# Shaping an antibody against YcnE

A lone phenylalanine, set in a helix, is the only aromatic residue in the patch of the putative monooxygenase YcnE considered here. Every structure and every verdict on binding below comes from computation, not experiment.

Target sequence: MIKIVAKNTVKEGKKEELLLLIKELVDKSRAEEGNISYDLCEDINDSNVLTFIEEWKDQDAIDKHNATEHFTRLVPKIGALTIAEGSEIRLYTKVL

Starting antibody Fv: VH: EVQLVESGGGLVKPGGSLKLSCTASGFTFSLYSMSWVRQTPEKRLEWVAFIRSSGDEKYYPDTVKGRFTISRDNAENTLYLQMSSLKSEDTAIYYCARDFLGVAQYWGLGTTLTVSS VL: DIQMTQSPSSLSASLGGRVTITCKASQDAAFFIAWYQHKPGKGPRLLIHYIYYRAPGIPSRFSGSGSGRDYSFSISNLEPEDVATYYCLQSRGGMSFGAGTKLELK

Co-folded model of the target and the binder:
């Protein structure tokens, strides 16, 4: 079981457009067999900081996710609406 | 901390065989896909093998397909590369790498294979 | 397979300066671009993946950008520890690396 935390900051004036793309990405990613959860979260102190919090069965599930039509189409478009400065992705395994 | 330690490199004649090992620690080995990547004397990086976390799927570029076999022992936290029909162009530093999200995230220090008469 | 054309093959820059390295993919790499630092006697170090996400512990002076077939990697505020060879990687179709860029300080 692998957890992904992917922090993004939306470009000024692009939040509505970004959320429409993310809505589709979230809905389709949640339908994948190996997905345990897939959420977009907003930072309590900065509404422009939007973080994906995902949980997957294993790395094979993540590899399949990365190859999906919705990932390869939507993720580049989402990336174009975010600020590269401050972006971060971290991976975790559960211990408890 | 993630540690990957390669071993088994050496000098081999053309046509020979060699098995490389990579011992992993600091993470749950059975959750991750693994790769072998080599650096040639010309300083080019070349992917040579990939294995999924369960060991049930393996991939190779055409340059080594049929000659190299990647395998893993999840109980022993060890990755292997069995190489046969070795050629002079297989001379390289061989790195063990933990794959994640389509990238080789953590790398060992490498083990050197020299194929020469 | 997707080929990566990396340029320049070498460059020299001053401490505190900024450098940019480019990679052009033979086909759309979609999102699957990474950048590595490699120093002699060590394994390669992942700096950037998915075009612009920094790996854990990588300073913000390292950045990536691009789309389609054209990708860039930049280092600002150059430090002595940045002397290394840098490689791009595509992983959309197989894995293939750029030929590398050797960075030296003046």
């Amino acid at each position: 079981m692998i957890k992904i935390v992917a922090k993004n900051t939306v470009k000024e004036g692009k939040k509505e457009e970004l959320l429409l793309l993310i809505k589709e990405l979230v809905d389709k990613s949640r339908a994948e067999e190996g997905n345990i959860s897939y959420d977009l979260c907003e930072d309590i102190n900065d509404s422009n900081v939007l973080t994906f919090i995902e949980e997957w069965k294993d790395q094979d599930a993540i590899d399949k996710h990365n190859a999906t039509e919705h990932f390869t189409r939507l993720v580049p478009k989402i990336g174009a609406l975010t600020i590269a400065e401050g972006s971060e992705i971290r991976l975790y395994t559960k211990v408890l | 901390e993630v540690q990957l330690v390669e071993s088994g490199g050496g000098l081999v004649k053309p046509g020979g065989s060699l098995k490389l090992s990579c011992t992993a620690s600091g993470f749950t080995f059975s959750l991750y896909s693994m790769s072998w990547v080599r650096q040639t004397p010309e300083k080019r990086l070349e992917w040579v093998a990939f294995i999924r976390s369960s060991g049930d799927e393996k991939y190779y570029p055409d340059t080594v397909k049929g000659r190299f076999t990647i395998s893993r022992d999840n109980a022993e936290n060890t990755l292997y590369l069995q190489m046969s029909s070795l050629k002079s162009e297989d001379t390289a530093i061989y790195y063990c790498a933990r794959d994640f999200l389509g990238v080789a995230q953590y790398w060992g220090l490498g083990t050197t294979l020299t194929v020469s008469s | 397979d997707i080929q990566m054309t990396q340029s320049p093959s070498s460059l020299s820059a001053s401490l505190g300066g900024r450098v940019t390295i480019t990679c052009k993919a033979s086909q759309d790499a979609a999102f699957f671009i990474a950048w590595y630092q490699h120093k002699p006697g060590k394994g390669p170090r992942l700096l950037i993946h998915y075009i612009y996400y920094r790996a854990p512990g990588i300073p913000s002076r390292f950045s990536g950008s691009g789309s389609g077939r054209d990708y860039s990697f930049s280092i600002s505020n150059l430090e002595p520890e940045d002397v290394a060879t840098y490689y791009c990687l595509q992983s959309r179709g197989g894995m293939s690396f750029g030929a590398g860029t050797k960075l030296e300080l003046k």

Numbering runs sequentially along each chain. Antibody residues are marked VH or VL, and unmarked residues belong to YcnE. Each design is compared with the reference, the best design so far. The first reference is the starting antibody, which has no reliable pose, so its contacts are unknown.

## Design 1

What happens with VH p.Phe100Asn + VL p.Tyr50Pro + VL p.Tyr52Thr, which remove aromatic rings from CDR-H3 and CDR-L2?

Result: The design comes out behind in the prediction. Its pose is also uncertain, so contacts cannot explain why.

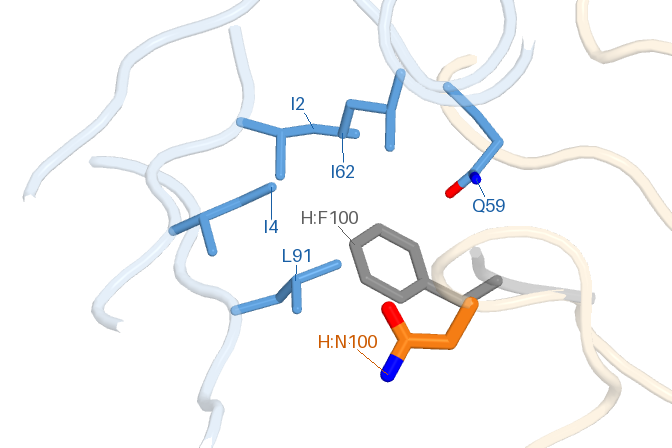
VH p.Phe100Asn with Ile2, Gln59 and Leu91; close-ups show old side chains in gray, new ones in orange and target residues in blue. Each close-up shows one of several predicted models, with close polar atoms joined by dashes; only those that persist from model to model count as bonds in the text.

## Design 2

How does VH p.Gly102Tyr + VL p.Tyr52Phe fare, adding a ring to CDR-H3 and removing a hydroxyl from CDR-L2?

Result: The pair is computed to be unfavorable, and the binding mode stays unresolved.

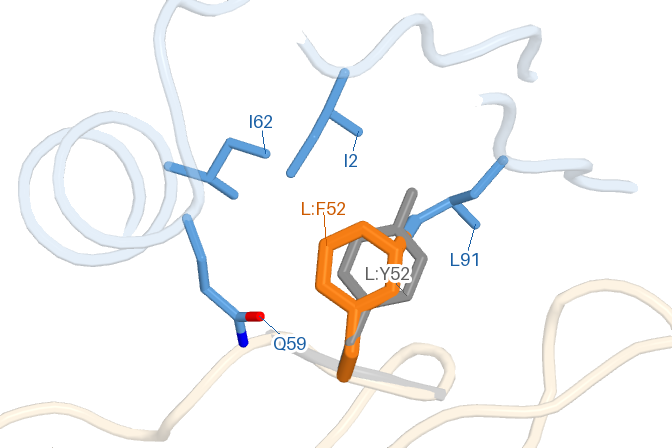
VL p.Tyr52Phe, with the old binder laid onto the new pose and Ile2, Gln59 and Leu91 drawn.

## Design 3

What about VH p.Ser53Asp + VH p.Phe100Leu, with an acid in CDR-H2 and an aliphatic side chain in CDR-H3?

Result: These changes are expected to hurt. No dependable pose emerges to suggest a reason.

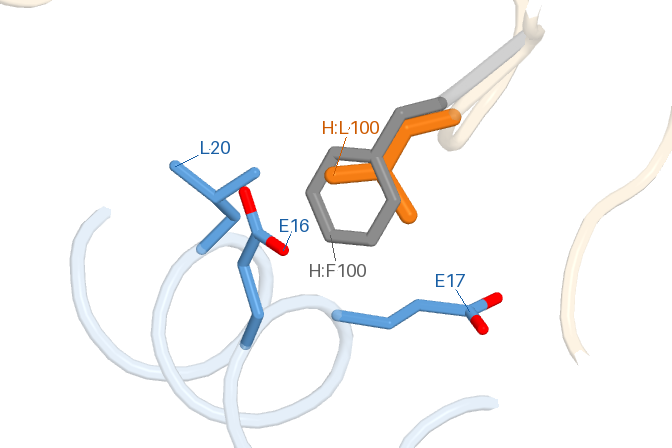
VH p.Phe100Leu, with the old binder laid onto the new pose and Glu16, Glu17 and Leu20 drawn.

## Design 4

What does VL p.Tyr50Ile do alone in CDR-L2?

Result: It falls behind in the prediction, still without a settled pose. Tyrosine is preferred to isoleucine here, for reasons the contacts cannot show.

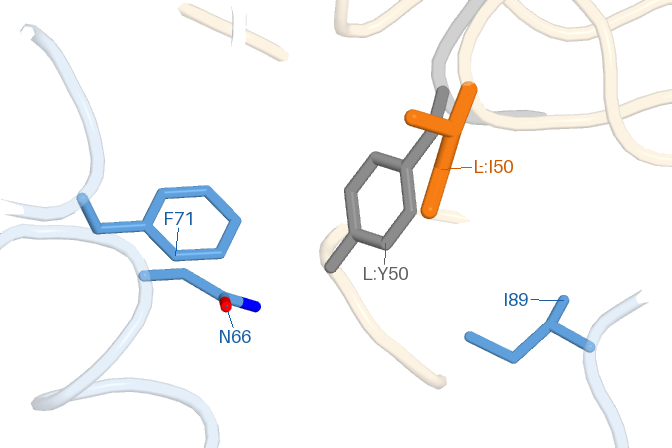
VL p.Tyr50Ile with Asn66, Phe71 and Ile89.

## Design 5

What follows from VH p.Ser53Glu + VL p.Phe31Trp + VL p.Pro56Ala, which alter CDR-H2, CDR-L1 and CDR-L2?

Result: The combination is computed to be unfavorable, and its placement is too uncertain to interpret. The starting antibody remains the reference.

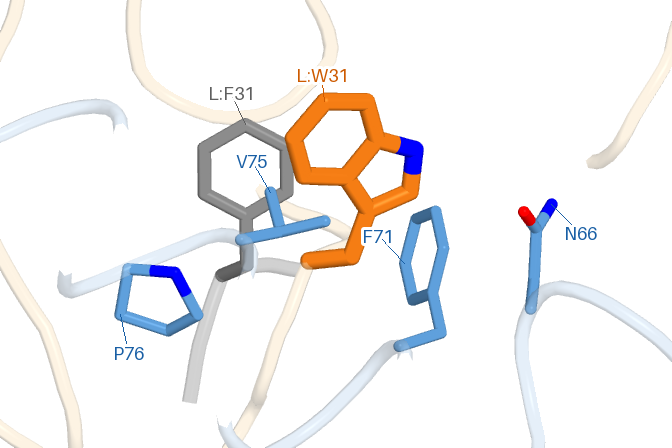
VL p.Phe31Trp with Asn66, Phe71, Val75 and Pro76.

## Design 6

What is the effect of VL p.Ala30Val, a small enlargement in CDR-L1?

Result: It comes out ahead in the prediction and becomes the reference. The antibody now has a credible pose, with VL Val30 resting against Thr72 and Pro76. The branched side chain probably covers this helical surface better than alanine can.

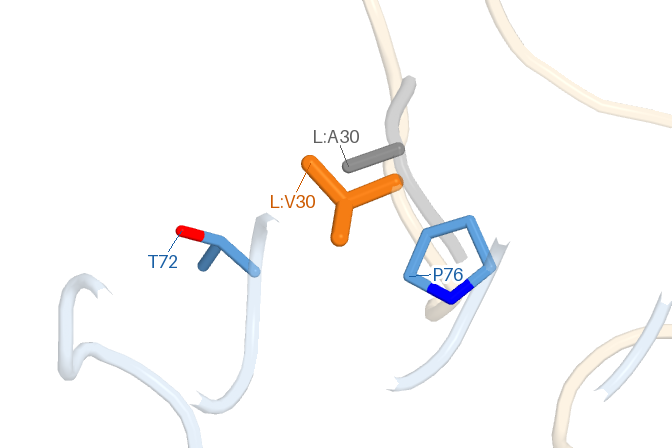
VL p.Ala30Val with Thr72 and Pro76.

## Design 7

VH Tyr32 in CDR-H1 touches Thr93, while VH Phe100 lies against Ile2 and Leu91. What if they trade ring types through VH p.Tyr32Phe + VH p.Phe100Tyr?

Result: The exchange is expected to help and is kept. VH Phe32 meets Ile2, and VH Tyr100 stays on Leu91 while hydrogen bonding to the Ile89 backbone. A hydroxyl may be more useful beside that strand, though neither change is tested alone.

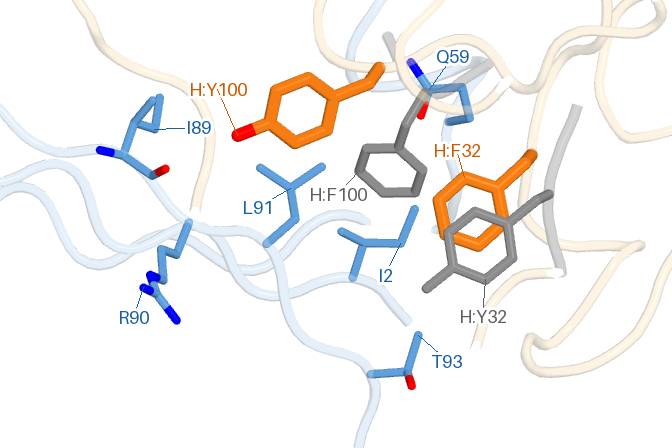
VH p.Phe100Tyr + VH p.Tyr32Phe with Ile2, Ile89, Leu91 and Thr93.

## Design 8

VH Ser54 grazes Asp60, and VH Leu101 nestles against Ile89 and Leu91. How does VH p.Ser54Asn + VH p.Leu101Tyr compare?

Result: The prediction puts it behind. VH Asn54 still only grazes Asp60, and VH Tyr101 trades Ile89 for Ile62. Elsewhere, VH Leu31 gains Thr93 and VL Tyr52 loses Ser87. The larger ring may sit awkwardly in this hydrophobic patch.

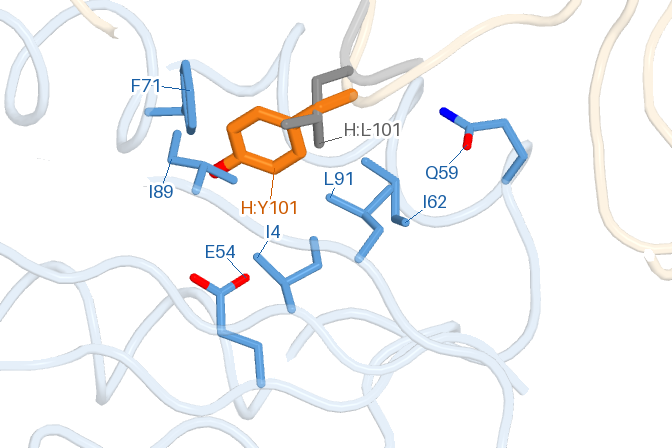
VH p.Leu101Tyr with Ile62, Ile89 and Leu91.

## Design 9

VH Arg52 touches Asp60 and forms a salt bridge with Asp63. VH Ser53 hydrogen bonds to Asp60, VH Ser54 brushes it, and VL Tyr52 covers Ala84 and Ser87. What comes of VH p.Arg52Lys + VH p.Ser53Ile + VH p.Ser54Tyr + VL p.Tyr52Ile?

Result: The set is computed to be unfavorable. VH Lys52 pairs with Asp60 instead, VH Ile53 presses against Asp58 and Asp60, and VH Tyr54 skims Asp58. VL Ile52 keeps the old contacts. Both VH Ser53 and VH Ser33 give up hydrogen bonds to Asp60, a plausible cost.

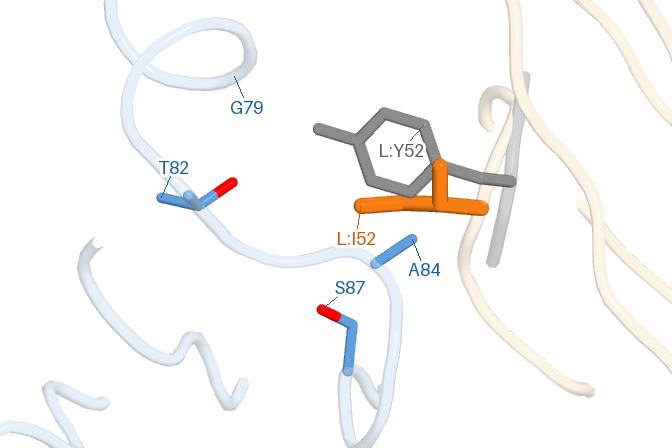
VL p.Tyr52Ile with Thr82, Ala84 and Ser87.

## Design 10

VH Ser33 hydrogen bonds to Asp60 and Asp63, while VH Asp99 hardly reaches Gln59. What does VH p.Ser33Arg + VH p.Asp99Gly bring?

Result: It moves ahead in the prediction and becomes the reference. VH Arg33 forms a salt bridge with Asp63, both new residues hydrogen bond to Gln59 through their backbones, and VL Phe32 gains Thr72. Adding a positive charge and removing a negative one probably suits this acidic helix.

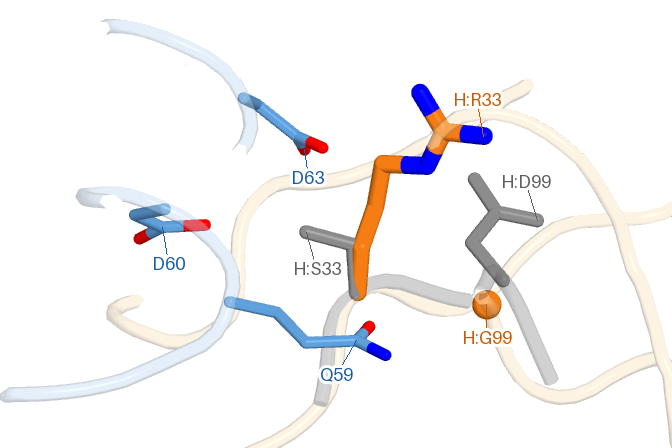
VH p.Ser33Arg + VH p.Asp99Gly with Gln59, Asp60 and Asp63.

## Design 11

VL Phe31 touches Val75, and VL Tyr52 lies on Ala84 and Ser87. VH Val103 and VL Gly93 make no lasting contact. How does VH p.Val103Ala + VL p.Phe31Val + VL p.Tyr52Arg + VL p.Gly93Arg perform?

Result: The group is computed to be favorable and is carried forward. VL Val31 settles against Phe71 and Pro76, while VL Arg52 keeps Ala84 and hydrogen bonds to Thr82. The other two stay off the target, and VL Phe32 loses Thr72. Compact packing and the new polar contact may both contribute.

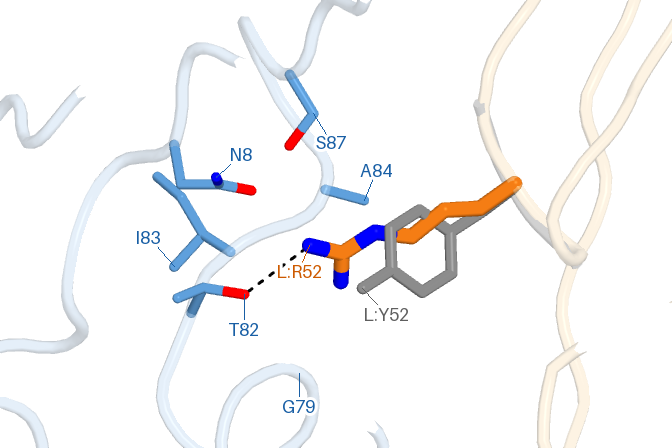
VL p.Tyr52Arg with Thr82, Ile83, Ala84 and Ser87.

## Design 12

VH Ser53 and VH Ser54 hydrogen bond to Asp60, VH Tyr100 leans on Leu91, and VL Val30 meets Thr72 and Pro76. What happens under VH p.Ser53Tyr + VH p.Ser54Ala + VH p.Tyr100Asp + VL p.Val30Thr?

Result: The design comes out far behind in the prediction, and its pose becomes unreliable. Disturbing polar and hydrophobic contacts together may be too much, but no single change can be blamed.

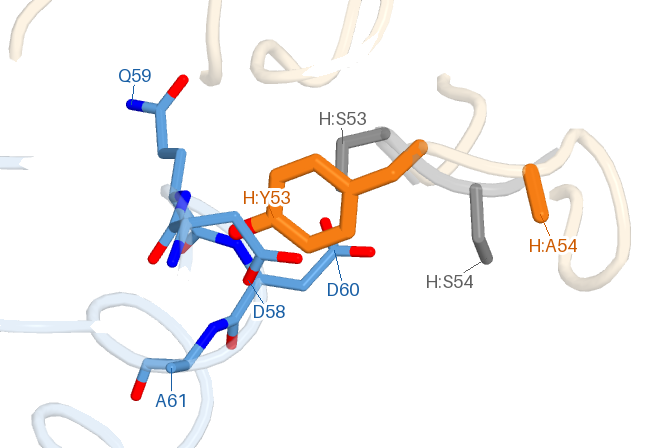
VH p.Ser53Tyr + VH p.Ser54Ala, laid onto the earlier design's pose, with Asp58, Gln59 and Asp60.

## Design 13

VH Arg33 and VH Arg52 form salt bridges with Asp63 and touch Gln59 and Asp60, respectively. VH Leu101 contacts Ile89 and Leu91. Where does VH p.Arg33Tyr + VH p.Arg52Gln + VH p.Leu101Phe land?

Result: It is expected to hurt badly. VH Tyr33 keeps Gln59 and VH Gln52 keeps Asp60, but neither pairs with Asp63. VH Phe101 additionally reaches Ile4 and Ile62, and VH Phe32 gains Gln59. The extra packing apparently cannot make up for the lost charges.

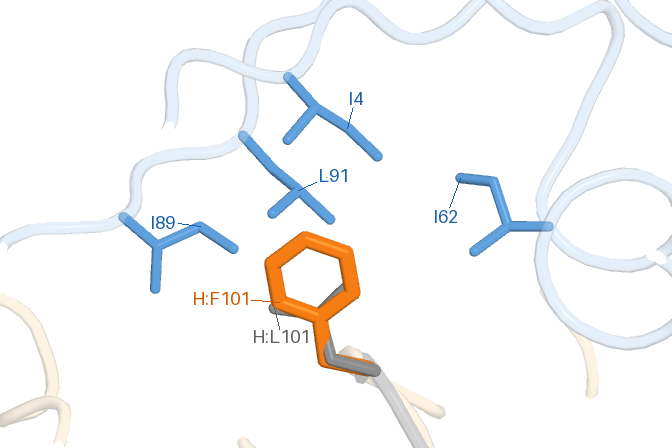
VH p.Leu101Phe with Ile4, Ile62, Ile89 and Leu91.

## Design 14

VH Thr28 in CDR-H1, VH Gln105 in CDR-H3 and VL Ala29 in CDR-L1 have no stable target contacts. What does VH p.Thr28Pro + VH p.Gln105Ala + VL p.Ala29Ile do?

Result: The changes are expected to help, giving a new reference. VH Pro28 rests on Thr93, and the VH Leu101 backbone gains a hydrogen bond to Gln59. The other two changes still make no steady contact, so any contribution is presumably indirect, perhaps through loop shape.

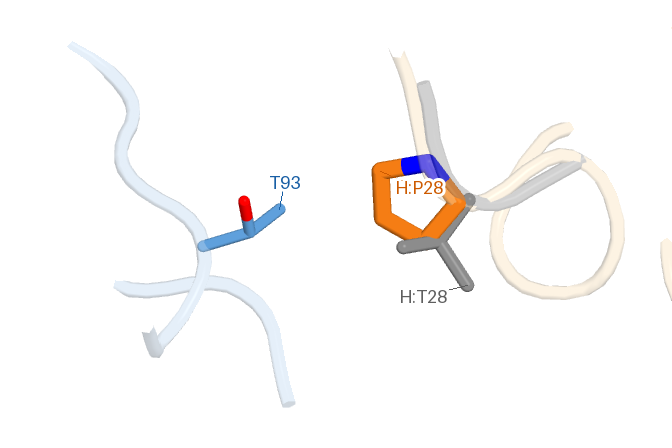
VH p.Thr28Pro with Thr93.

## Design 15

VH Arg33 engages Gln59 and Asp63, VH Ser53 hydrogen bonds to Asp60, and VL Phe32 lies against Asn66 and Phe71. What results from VH p.Arg33Ser + VH p.Ser53His + VL p.Phe32Tyr?

Result: The combination is computed to be strongly unfavorable. VH His53 hydrogen bonds to Asp58 and Asp60, and VL Tyr32 to the Asn66 backbone, but VH Ser33 only brushes its partners. Also lost are the links from VH Leu31 to Asp58, VH Leu101 to Gln59 and VL Arg52 to Ile83. Removing the salt bridge to Asp63 is a likely cause, though it is not isolated.

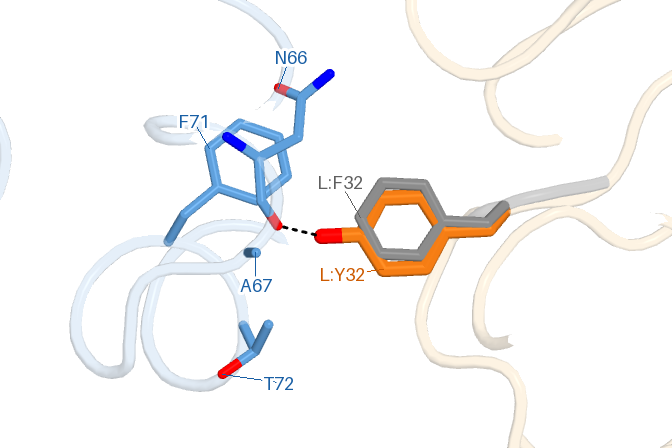
VL p.Phe32Tyr with Asn66, Phe71 and Thr72.

## The overall best

Design 14, which includes the changes from designs 6, 7, 10 and 11, is the best. It comes out far ahead of the starting antibody in the prediction and has a confidently modelled interface.

Final sequence: VH: EVQLVESGGGLVKPGGSLKLSCTASGFPFSLFRMSWVRQTPEKRLEWVAFIRSSGDEKYYPDTVKGRFTISRDNAENTLYLQMSSLKSEDTAIYYCARGYLGAAAYWGLGTTLTVSS VL: DIQMTQSPSSLSASLGGRVTITCKASQDIVVFIAWYQHKPGKGPRLLIHYIRYRAPGIPSRFSGSGSGRDYSFSISNLEPEDVATYYCLQSRRGMSFGAGTKLELK

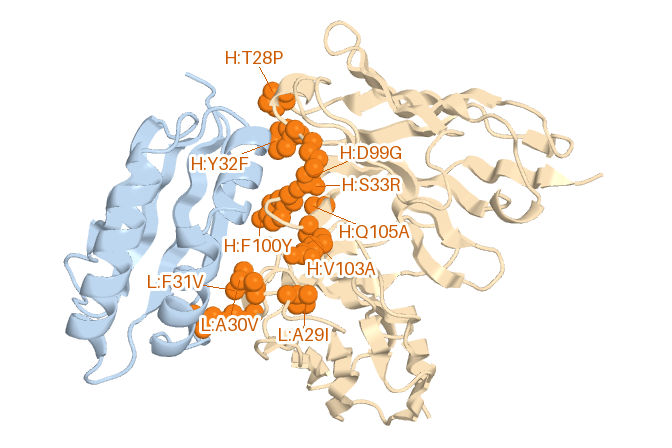
The final complex, with the target in pale blue, the binder in pale orange and side chains that differ from the start as orange spheres.

## What does YcnE want from a binder?

At the acidic helix, the predictions favor positive charge and small hydrogen-bond donors: VH Arg33 paired with Asp63, VH Arg52 against Asp60, and VH Ser53 bonded to Asp60. Gln59 engages the backbone of VH Leu31, VH Arg33 and VH Leu101.

On the strands, they favor hydrophobic cover, with VH Phe32 on Ile2, VH Tyr100 on Leu91 and VH Leu101 on Ile89 and Leu91. VL Tyr50 and VL Tyr53 also cover Ile89 while hydrogen bonding to Asn66 and Asn8, respectively.

Around Phe71, Thr72 and Pro76, compact valines at VL 30 and 31 are favored, next to VL Phe32. VL Arg52 supplies a long donor for Thr82, Ile83 and Ser87.

The predictions argue against giving up VH Arg33, replacing VH Ser53, putting a ring at VH 101, or removing the ring at VH 100 or VL 50. Most of these warnings rest on combined changes, so they are tendencies rather than rules for single residues.